# Redesigning a minibinder against a bacterial cell division inhibitor

The target, a bacterial cell division inhibitor: MTRTVELTTWLDAPPEAVWDHAQTSALLRHVAAPLIRFVPCGGRFPRRWTPGEYRAWMFVFGILPIGWQVIGIEFPTSPPTAHVLRDNGHSPFVRRWDHWVEIAPGDGCTRYTDRVHIDAGMLTPLVAGFARLFYAHRQKRWRALAKNGFHALRK

The starting binder: NEEEVDEATGRRRRRIELPGEIIVYIVVVDNPDGTTTYSIYIEYPDDDGNYRWYYIRFEEKPQ

This is the structural model for those sequences.
């Protein structure tokens, strides 16, 4: 059983600025906080994502461990006017967490879409409910970052 | 200030930092109909320390 969760928001920043930040591990850390803290299983995340798999421990509210996740970074082909980043991920209990980020110009704004395809067997409805909450939270933080010129990432 | 080329799409992209915390993005796309689209995004701080931006977009016919 597979469910798709998709959320779109509009960011008050240039598409190219949004794309630059979307490619950073600092962005992930900022928009996931404080719901989920990602801790690399070994070493540290690169500053800018390159294609590959990254394993990370997840902590709810930064303190409650809920296991590890594979982050599978890919840069799929996109239309010339848009940018696409894919995190084709999984974990022990979520067989498929296939996350697509689409960034495109809007009318005086940037259209930012999170789409995730989830397969967690019988848990799929529960995991999809969490995903909707998680990406809504992430997008709220994205909007605050964009409105403030991404200054919170420069510290 | 280097130009980035996306081989899959042919999109060319340049990011230029200017004095005063001004950032300019220049994006050049060659369209299937032979035209070229230029998108220029300018990001800058206002007098109150808020960040603003605007863009200029136009198409050019092939020479």
């Amino acid at each position: 059983m597979t469910r798709t969760v998709e959320l779109t928001t509009w960011l008050d920043a240039p598409p190219e600025a949004v794309w630059d930040h979307a490619q950073t591990s600092a962005l992930l850390r900022h928009v996931a906080a404080p719901l989920i803290r990602f801790v690399p299983c070994g070493g540290r995340f690169p500053r800018r994502w390159t294609p590959g798999e990254y394993r990370a421990w997840m902590f709810v509210f930064g303190i409650l461990p809920i296991g590890w996740q594979v982050i599978g970074i890919e840069f799929p082909t996109s239309p010339p006017t848009a940018h696409v980043l894919r995190d084709n991920g999984h974990s022990p209990f979520v067989r498929r967490w296939d996350h697509w980020v689409e960034i495109a110009p809007g009318d005086g704004c940037t259209r930012y879409t999170d789409r995730v395809h989830i397969d967690a067997g019988m848990l799929t409805p529960l995991v999809a409910g969490f995903a909707r909450l998680f990406y809504a939270h992430r997008q709220k933080r994205w909007r605050a970052l964009a409105k403030n010129g991404f200054h919170a990432l420069r510290k | 200030n280097e130009e980035e080329v996306d081989e899959a799409t042919g999109r060319r992209r340049r990011r230029i930092e200017l004095p005063g915390e001004i950032i300019v993005y220049i994006v050049v796309v060659d369209n299937p109909d032979g035209t070229t689209t230029y998108s220029i995004y300018i990001e800058y701080p206002d007098d109150d320390g808020n960040y603003r931006w605007y863009y200029i977009r136009f198409e050019e016919k092939p020479q």

All structures here are computed, and every change in binding is a model's prediction rather than a measurement.

## Trial 1: methionine in place of Tyr41, leucine in place of Glu43

Binder Tyr41 lies against target Pro14, Pro15 and Glu16, and binder Glu43 also touches Pro14. With these mutations, the predicted hold on the target loosens sharply. No reliable bound structure emerges, and the starting design remains the parent sequence. Aromatic rings pack well on prolines, so losing the tyrosine may matter.

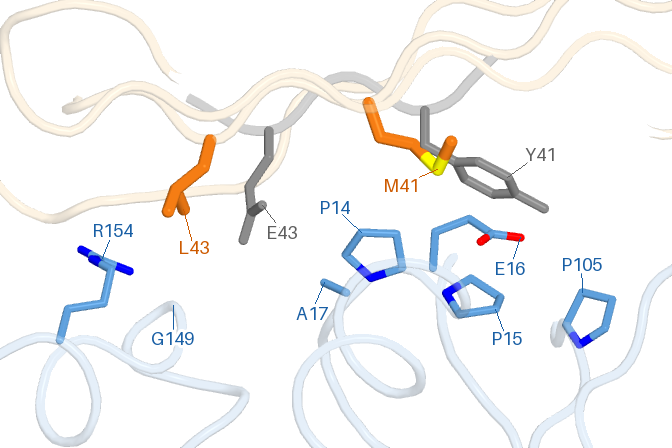
Methionine at binder position 41 and leucine at 43 near target Pro14, Pro15 and Glu16, with old side chains gray, new ones orange and target residues blue. Here and below, any dashes link polar atoms that lie close in one sampled model; the description keeps to bonds found in a majority of the models.

## Trial 2: lysine in place of Arg13, glutamine in place of Arg15

Both binder arginines form salt bridges with target Asp20, and Arg13 also pairs with Glu16. Predicted affinity goes far down, and the parent stays. The model cannot place this variant with confidence. Lysine keeps the charge but not arginine's spread of hydrogen-bond donors, while glutamine is neutral, so pairing with the acidic patch probably suffers.

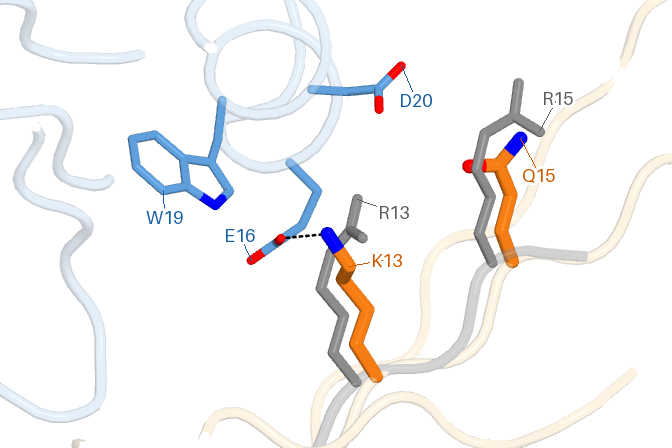
Lysine at binder position 13 and glutamine at 15 near target Glu16, Trp19 and Asp20.

## Trial 3: glutamate in place of Arg11, phenylalanine in place of Tyr41

Binder Arg11 hydrogen-bonds to target His83 and the backbone of Pro79, Pro80 and Ala82, while Tyr41 covers Pro14 through Glu16. The modelled complex binds far less tightly than the parent's, and the variant is dropped. Its geometry is uncertain, but glutamate cannot donate hydrogen bonds to backbone carbonyls, which seems a larger change than removing tyrosine's hydroxyl.

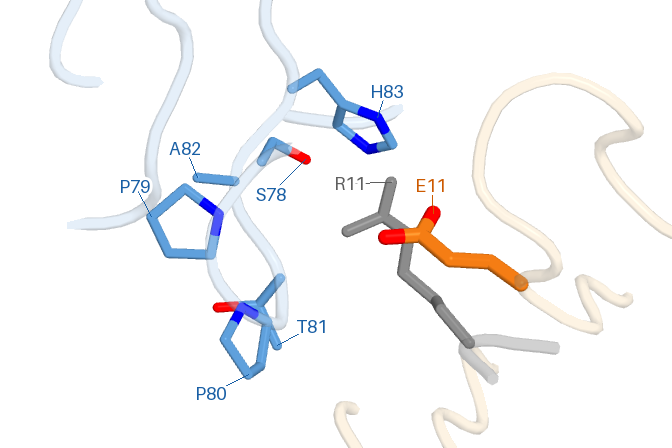
Glutamate at binder position 11 beside target Pro79, Pro80, Ala82 and His83.

## Trial 4: leucine in place of Arg13, glutamine in place of Tyr41

Both original binder residues touch target Glu16, and Arg13 also reaches Asp20. Introduced into the parent sequence, the mutations produce a large predicted loss in binding and are discarded. No convincing pose results. A charge and a ring vanish together, and either could be responsible.

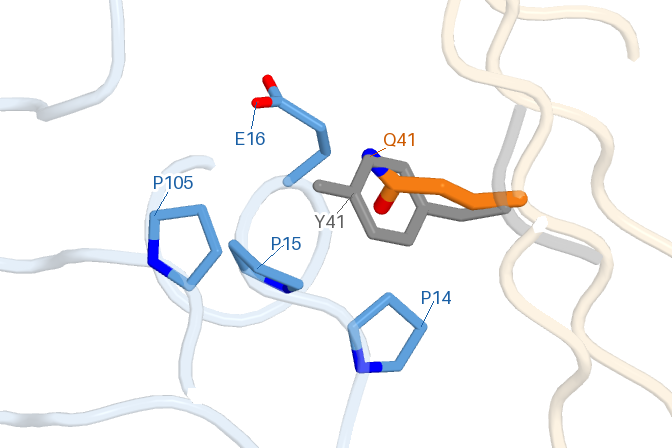
Glutamine at binder position 41, overlaid on the parent's pose near target Pro14, Pro15 and Glu16.

## Trial 5: arginine in place of Thr9, isoleucine in place of Val29

Binder Thr9, in a loop, and Val29, on the third strand, both rest on target Pro80. For predicted binding, the pair is highly beneficial, and this variant becomes the parent sequence.

Arg9 keeps the Pro80 contact and hydrogen-bonds to target Ser78 and the backbone of Pro79 and Ala82. Binder Arg11 gives up those same backbone bonds and gains a salt bridge to target Glu16. The larger Ile29 reaches target Thr81 as well as Pro80. Sharing the work between arginines and extending the packing may both help.

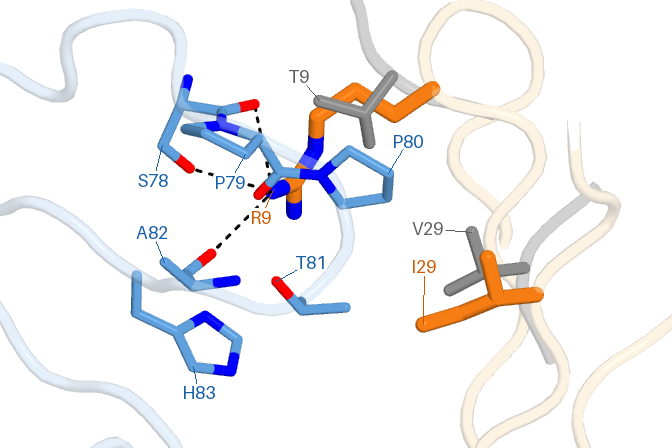
Arginine at binder position 9 and isoleucine at 29 along the target loop from Ser78 to Ala82.

## Trial 6: phenylalanine in place of Arg11, tryptophan in place of Tyr41, aspartate in place of Glu43

Binder Arg11 now links target Glu16, Pro80 and His83. Tyr41 and Glu43 touch target Pro14, and Glu43 pairs with target Arg154. This binder is predicted to be a much weaker hit, so the parent stands. No dependable structure is available, but phenylalanine cannot make arginine's polar bonds, and tryptophan may be too bulky.

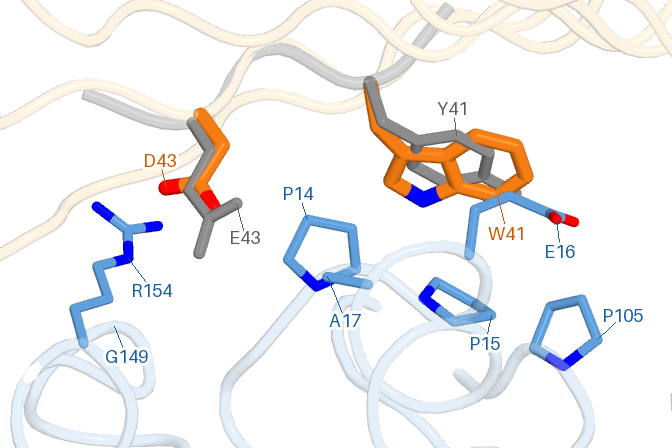
Tryptophan at binder position 41 and aspartate at 43 near target Pro14, Glu16 and Arg154.

## Trial 7: aspartate in place of Glu21, asparagine in place of Tyr51

Binder Glu21 sits in a loop with no lasting target contact. Tyr51 lies against target Asn148, Gly149 and His151, hydrogen-bonding to the histidine. The predicted hold loosens greatly, and neither mutation is kept. The model settles on no pose, so it is unclear whether the smaller side chain at 51 or the altered loop is responsible.

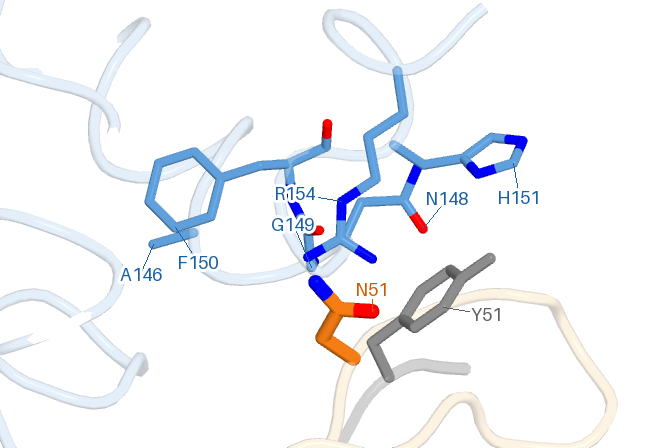
Asparagine at binder position 51, overlaid on the parent's pose near target Asn148, Gly149 and His151.

## Trial 8: tryptophan in place of Arg9, asparagine in place of Arg11, isoleucine in place of Arg15

These binder arginines engage the target's Pro80 loop, Glu16 and Asp20. Computed affinity drops steeply, and the parent is retained. The binding mode is unresolved. Stripping so much positive charge from a face that meets acidic residues and backbone carbonyls is the likely cause.

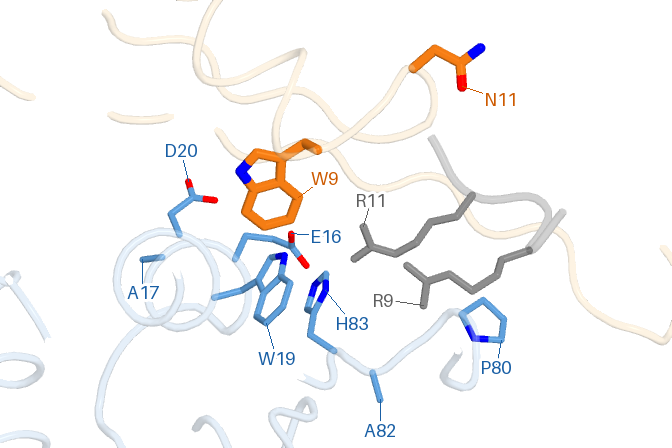
Tryptophan at binder position 9 and asparagine at 11, overlaid on the parent's pose near target Glu16, Pro80 and His83.

## Trial 9: asparagine in place of Tyr41, glutamine in place of Trp53

Binder Trp53 hydrogen-bonds to target Asp12 and lies across Ala13, Pro14, Gly108 and Cys109, while Tyr41 shares Pro14. The complex is predicted to bind far less tightly, and the variant is set aside. It has no trustworthy pose. Small amides probably cannot cover the surface that the rings did.

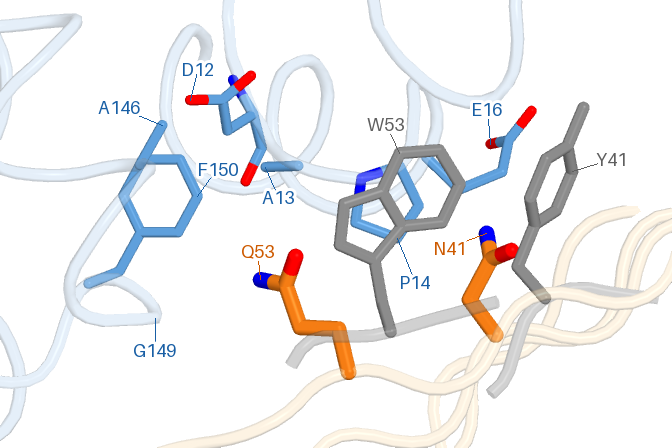
Asparagine at binder position 41 and glutamine at 53 near target Asp12, Ala13 and Pro14.

## Trial 10: alanine in place of Tyr25, glutamine in place of Tyr41

Binder Tyr25 touches target Glu16 and Ala17, and Tyr41 covers Pro14 through Glu16. The mutations produce a large loss in predicted binding and are not carried forward. The model finds no secure placement, plausibly because the start of this target helix loses its aromatic cover.

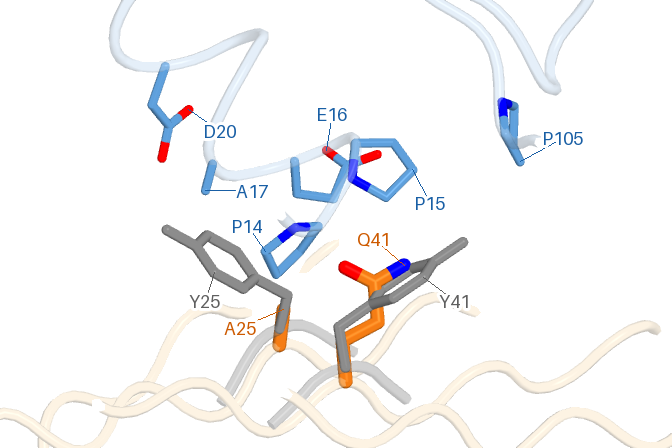
Alanine at binder position 25 and glutamine at 41, overlaid on the parent's pose near target Pro14, Glu16 and Ala17.

## Trial 11: leucine in place of Arg13, alanine in place of Ile29

Binder Arg13 bridges target Glu16 and Asp20, and Ile29 rests on Pro80 and Thr81. For predicted binding, the pair is strongly detrimental, and the parent stays.

Leu13 still touches Glu16 but forms no salt bridges, and Ala29 reaches only Pro80. Binder Arg9 also loses its packing on Pro80, and Glu43 its bridge to target Arg154. Nonpolar contact seems a poor substitute for charge at 13, though the shorter residue at 29 may contribute.

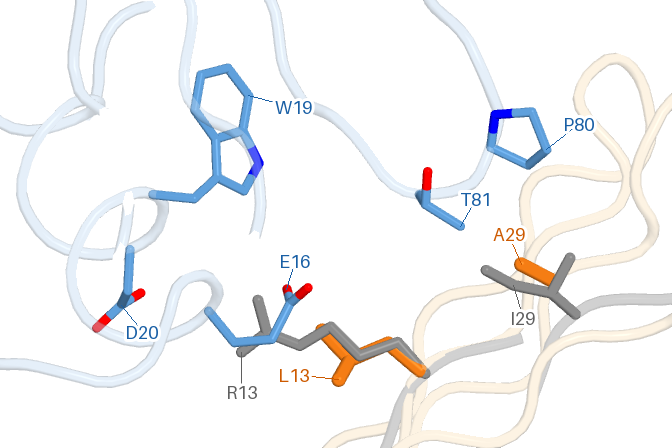
Leucine at binder position 13 and alanine at 29 with target Glu16, Asp20, Pro80 and Thr81.

## Trial 12: tyrosine in place of Arg13, methionine in place of Tyr41

Binder Arg13 pairs with target Glu16 and Asp20, while Tyr41 meets Pro14 through Glu16. The variant is a far weaker predicted hit and is dropped. Its pose is uncertain, but a ring at 13 offers the acids no countercharge, and flexible methionine may fit the prolines less well.

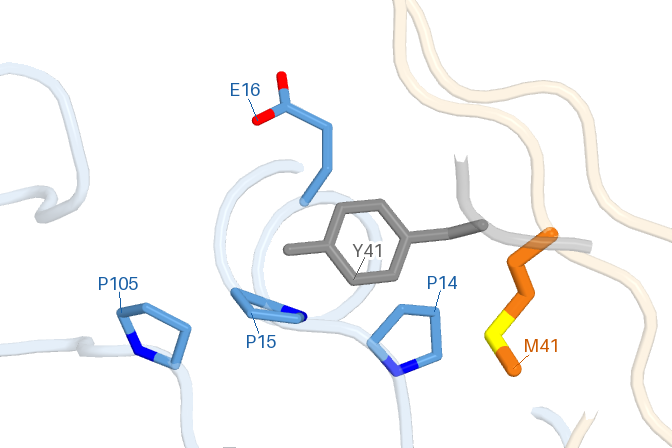
Methionine at binder position 41 near target Pro14, Pro15 and Glu16.

## Trial 13: lysine in place of Arg9, leucine in place of Tyr55

Binder Arg9 bonds to target Ser78 and the backbone of Pro79 and Ala82. Tyr55 only grazes target Asp107 and Gly108. The modelled hold loosens considerably, so the parent remains.

Lys9 keeps contact with Ser78 and Pro80 but loses the backbone bonds, and Leu55 makes no lasting contact. Packing also lapses between binder Arg11 and target Pro80, and between binder Tyr51 and target His151. This loop seems to need arginine's branched donor group, although position 55 may share the blame.

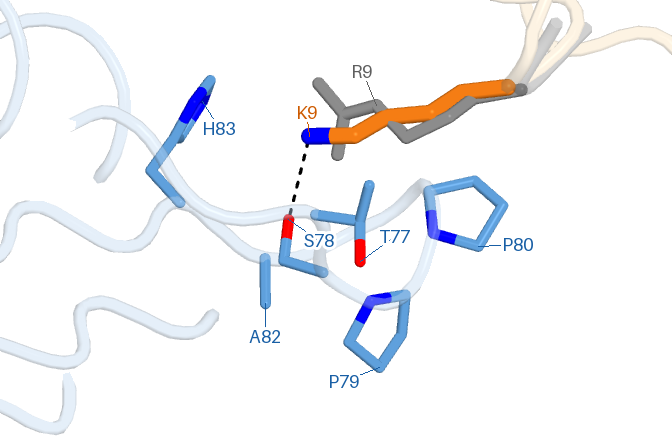
Lysine at binder position 9 beside target Ser78, Pro79, Pro80 and Ala82.

## Trial 14: threonine in place of Ser39, isoleucine in place of Glu43, asparagine in place of Tyr51

Binder Ser39 has no persistent target contact. Glu43 meets target Pro14 and Arg154, and Tyr51 meets Asn148, Gly149 and His151. Predicted affinity goes up, and this variant becomes the parent sequence.

Thr39 stays clear of the target, Ile43 keeps Pro14 without the salt bridge, and Asn51 touches only Gly149. Binder Tyr25 gains packing and a hydrogen bond with target Asp20. Threonine and isoleucine favor strands and may steady the sheet, but no mutation can be credited alone. Asn51 also appeared in trial 7, so its accompanying mutations evidently matter.

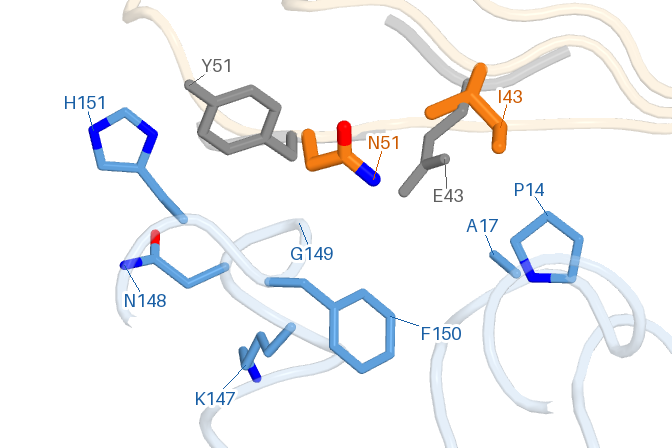
Isoleucine at binder position 43 and asparagine at 51 near target Pro14, Asn148 and Gly149.

## Trial 15: alanine in place of Asp47, valine in place of Glu60

Neither binder Asp47, in a loop, nor Glu60, on the last strand, contacts the target consistently. The complex is predicted to bind more tightly, and both mutations enter the parent sequence. The new residues also make no stable contact, so contacts do not explain the gain. Reduced negative charge might help against an acidic site.

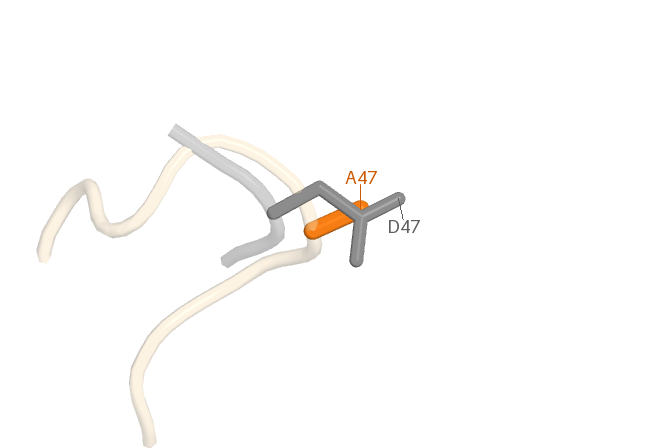
Alanine at binder position 47, with no target residue close enough to show.

## Trial 16: alanine in place of Glu4, serine in place of Arg13

Binder Glu4 pairs with target Arg48 but sits near the like-charged Asp20. Arg13 bridges target Glu16 and Asp20 and bonds to the Glu16 backbone. The mutations produce a large predicted loss in binding and are discarded.

Ala4 leaves the interface, and Ser13 only brushes Glu16. Any relief of repulsion is apparently outweighed by the lost salt bridges.

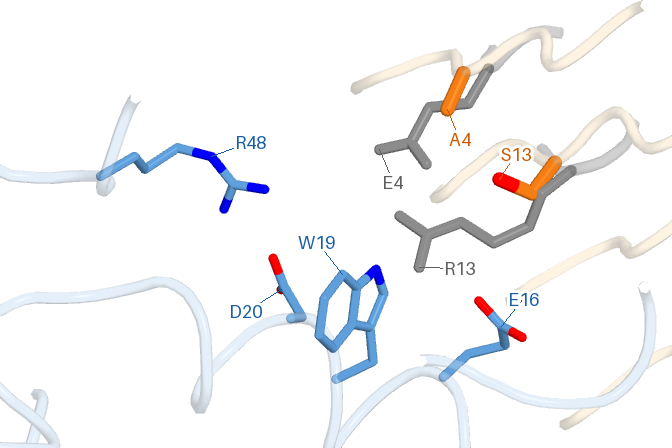
Alanine at binder position 4 and serine at 13 near target Glu16, Asp20 and Arg48.

## Trial 17: asparagine in place of Tyr25, tyrosine in place of Ile29, histidine in place of Tyr55

Binder Tyr25 covers target Glu16, Ala17 and Asp20, Ile29 meets Pro80 and Thr81, and Tyr55 skims Gly108. For predicted binding, the combination is strongly detrimental, and the parent stands. No clear pose emerges. Asparagine may be too short to reach Asp20, and tyrosine may crowd Pro80.

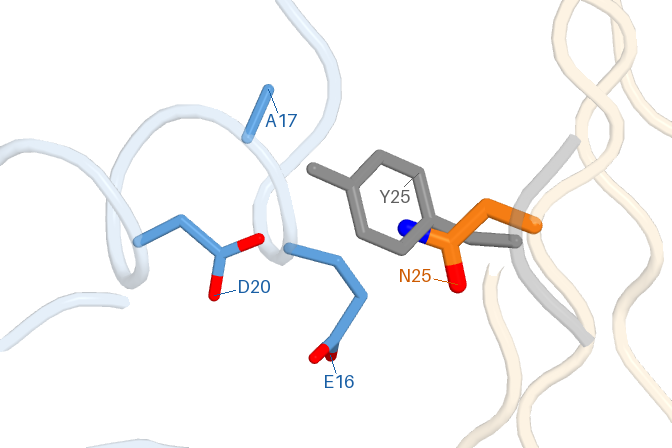
Asparagine at binder position 25, overlaid on the parent's pose near target Glu16, Ala17 and Asp20.

## The final design and what the target wants

The best design combines the mutations from trials 5, 14 and 15: NEEEVDEARGRRRRRIELPGEIIVYIVVIDNPDGTTTYTIYIIYPDADGNNRWYYIRFEVKPQ

Its interface is modelled with confidence, and it is predicted to bind far better than the starting binder.

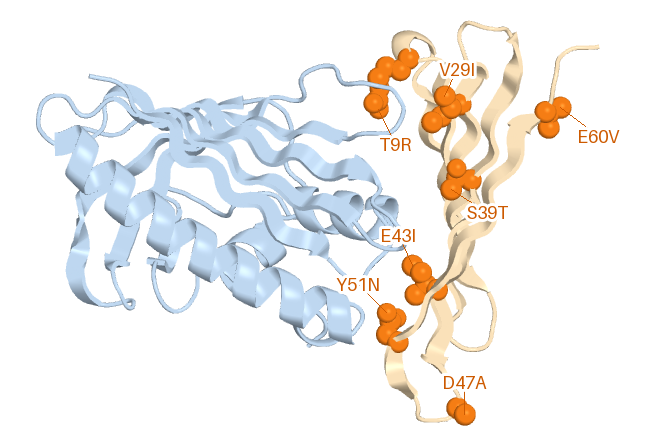
The final complex, with the target pale blue, the binder pale orange and side chains that differ from the start as orange spheres.

The predictions favor a row of binder arginines: Arg9 for the target loop around Pro80, Arg11 between that loop and Glu16, and Arg13 and Arg15 for the acidic patch of Glu16 and Asp20. They also favor aromatic Tyr25, Tyr41 and Trp53 over the target stretch from Asp12 to Asp20. Medium-sized, branched nonpolar residues complete the packing, with Val27 on target Glu16, Ile29 on Pro80 and Thr81, and Ile43 on Pro14. Binder position 51, beside target Asn148 and Gly149, can do without a ring in some combinations.

The predictions disfavor replacing the arginines, even with lysine, exchanging those aromatics, or making position 29 much smaller or larger. Because every trial combines mutations, these preferences are inferred from patterns, with the most repeated evidence at Arg13 and Tyr41.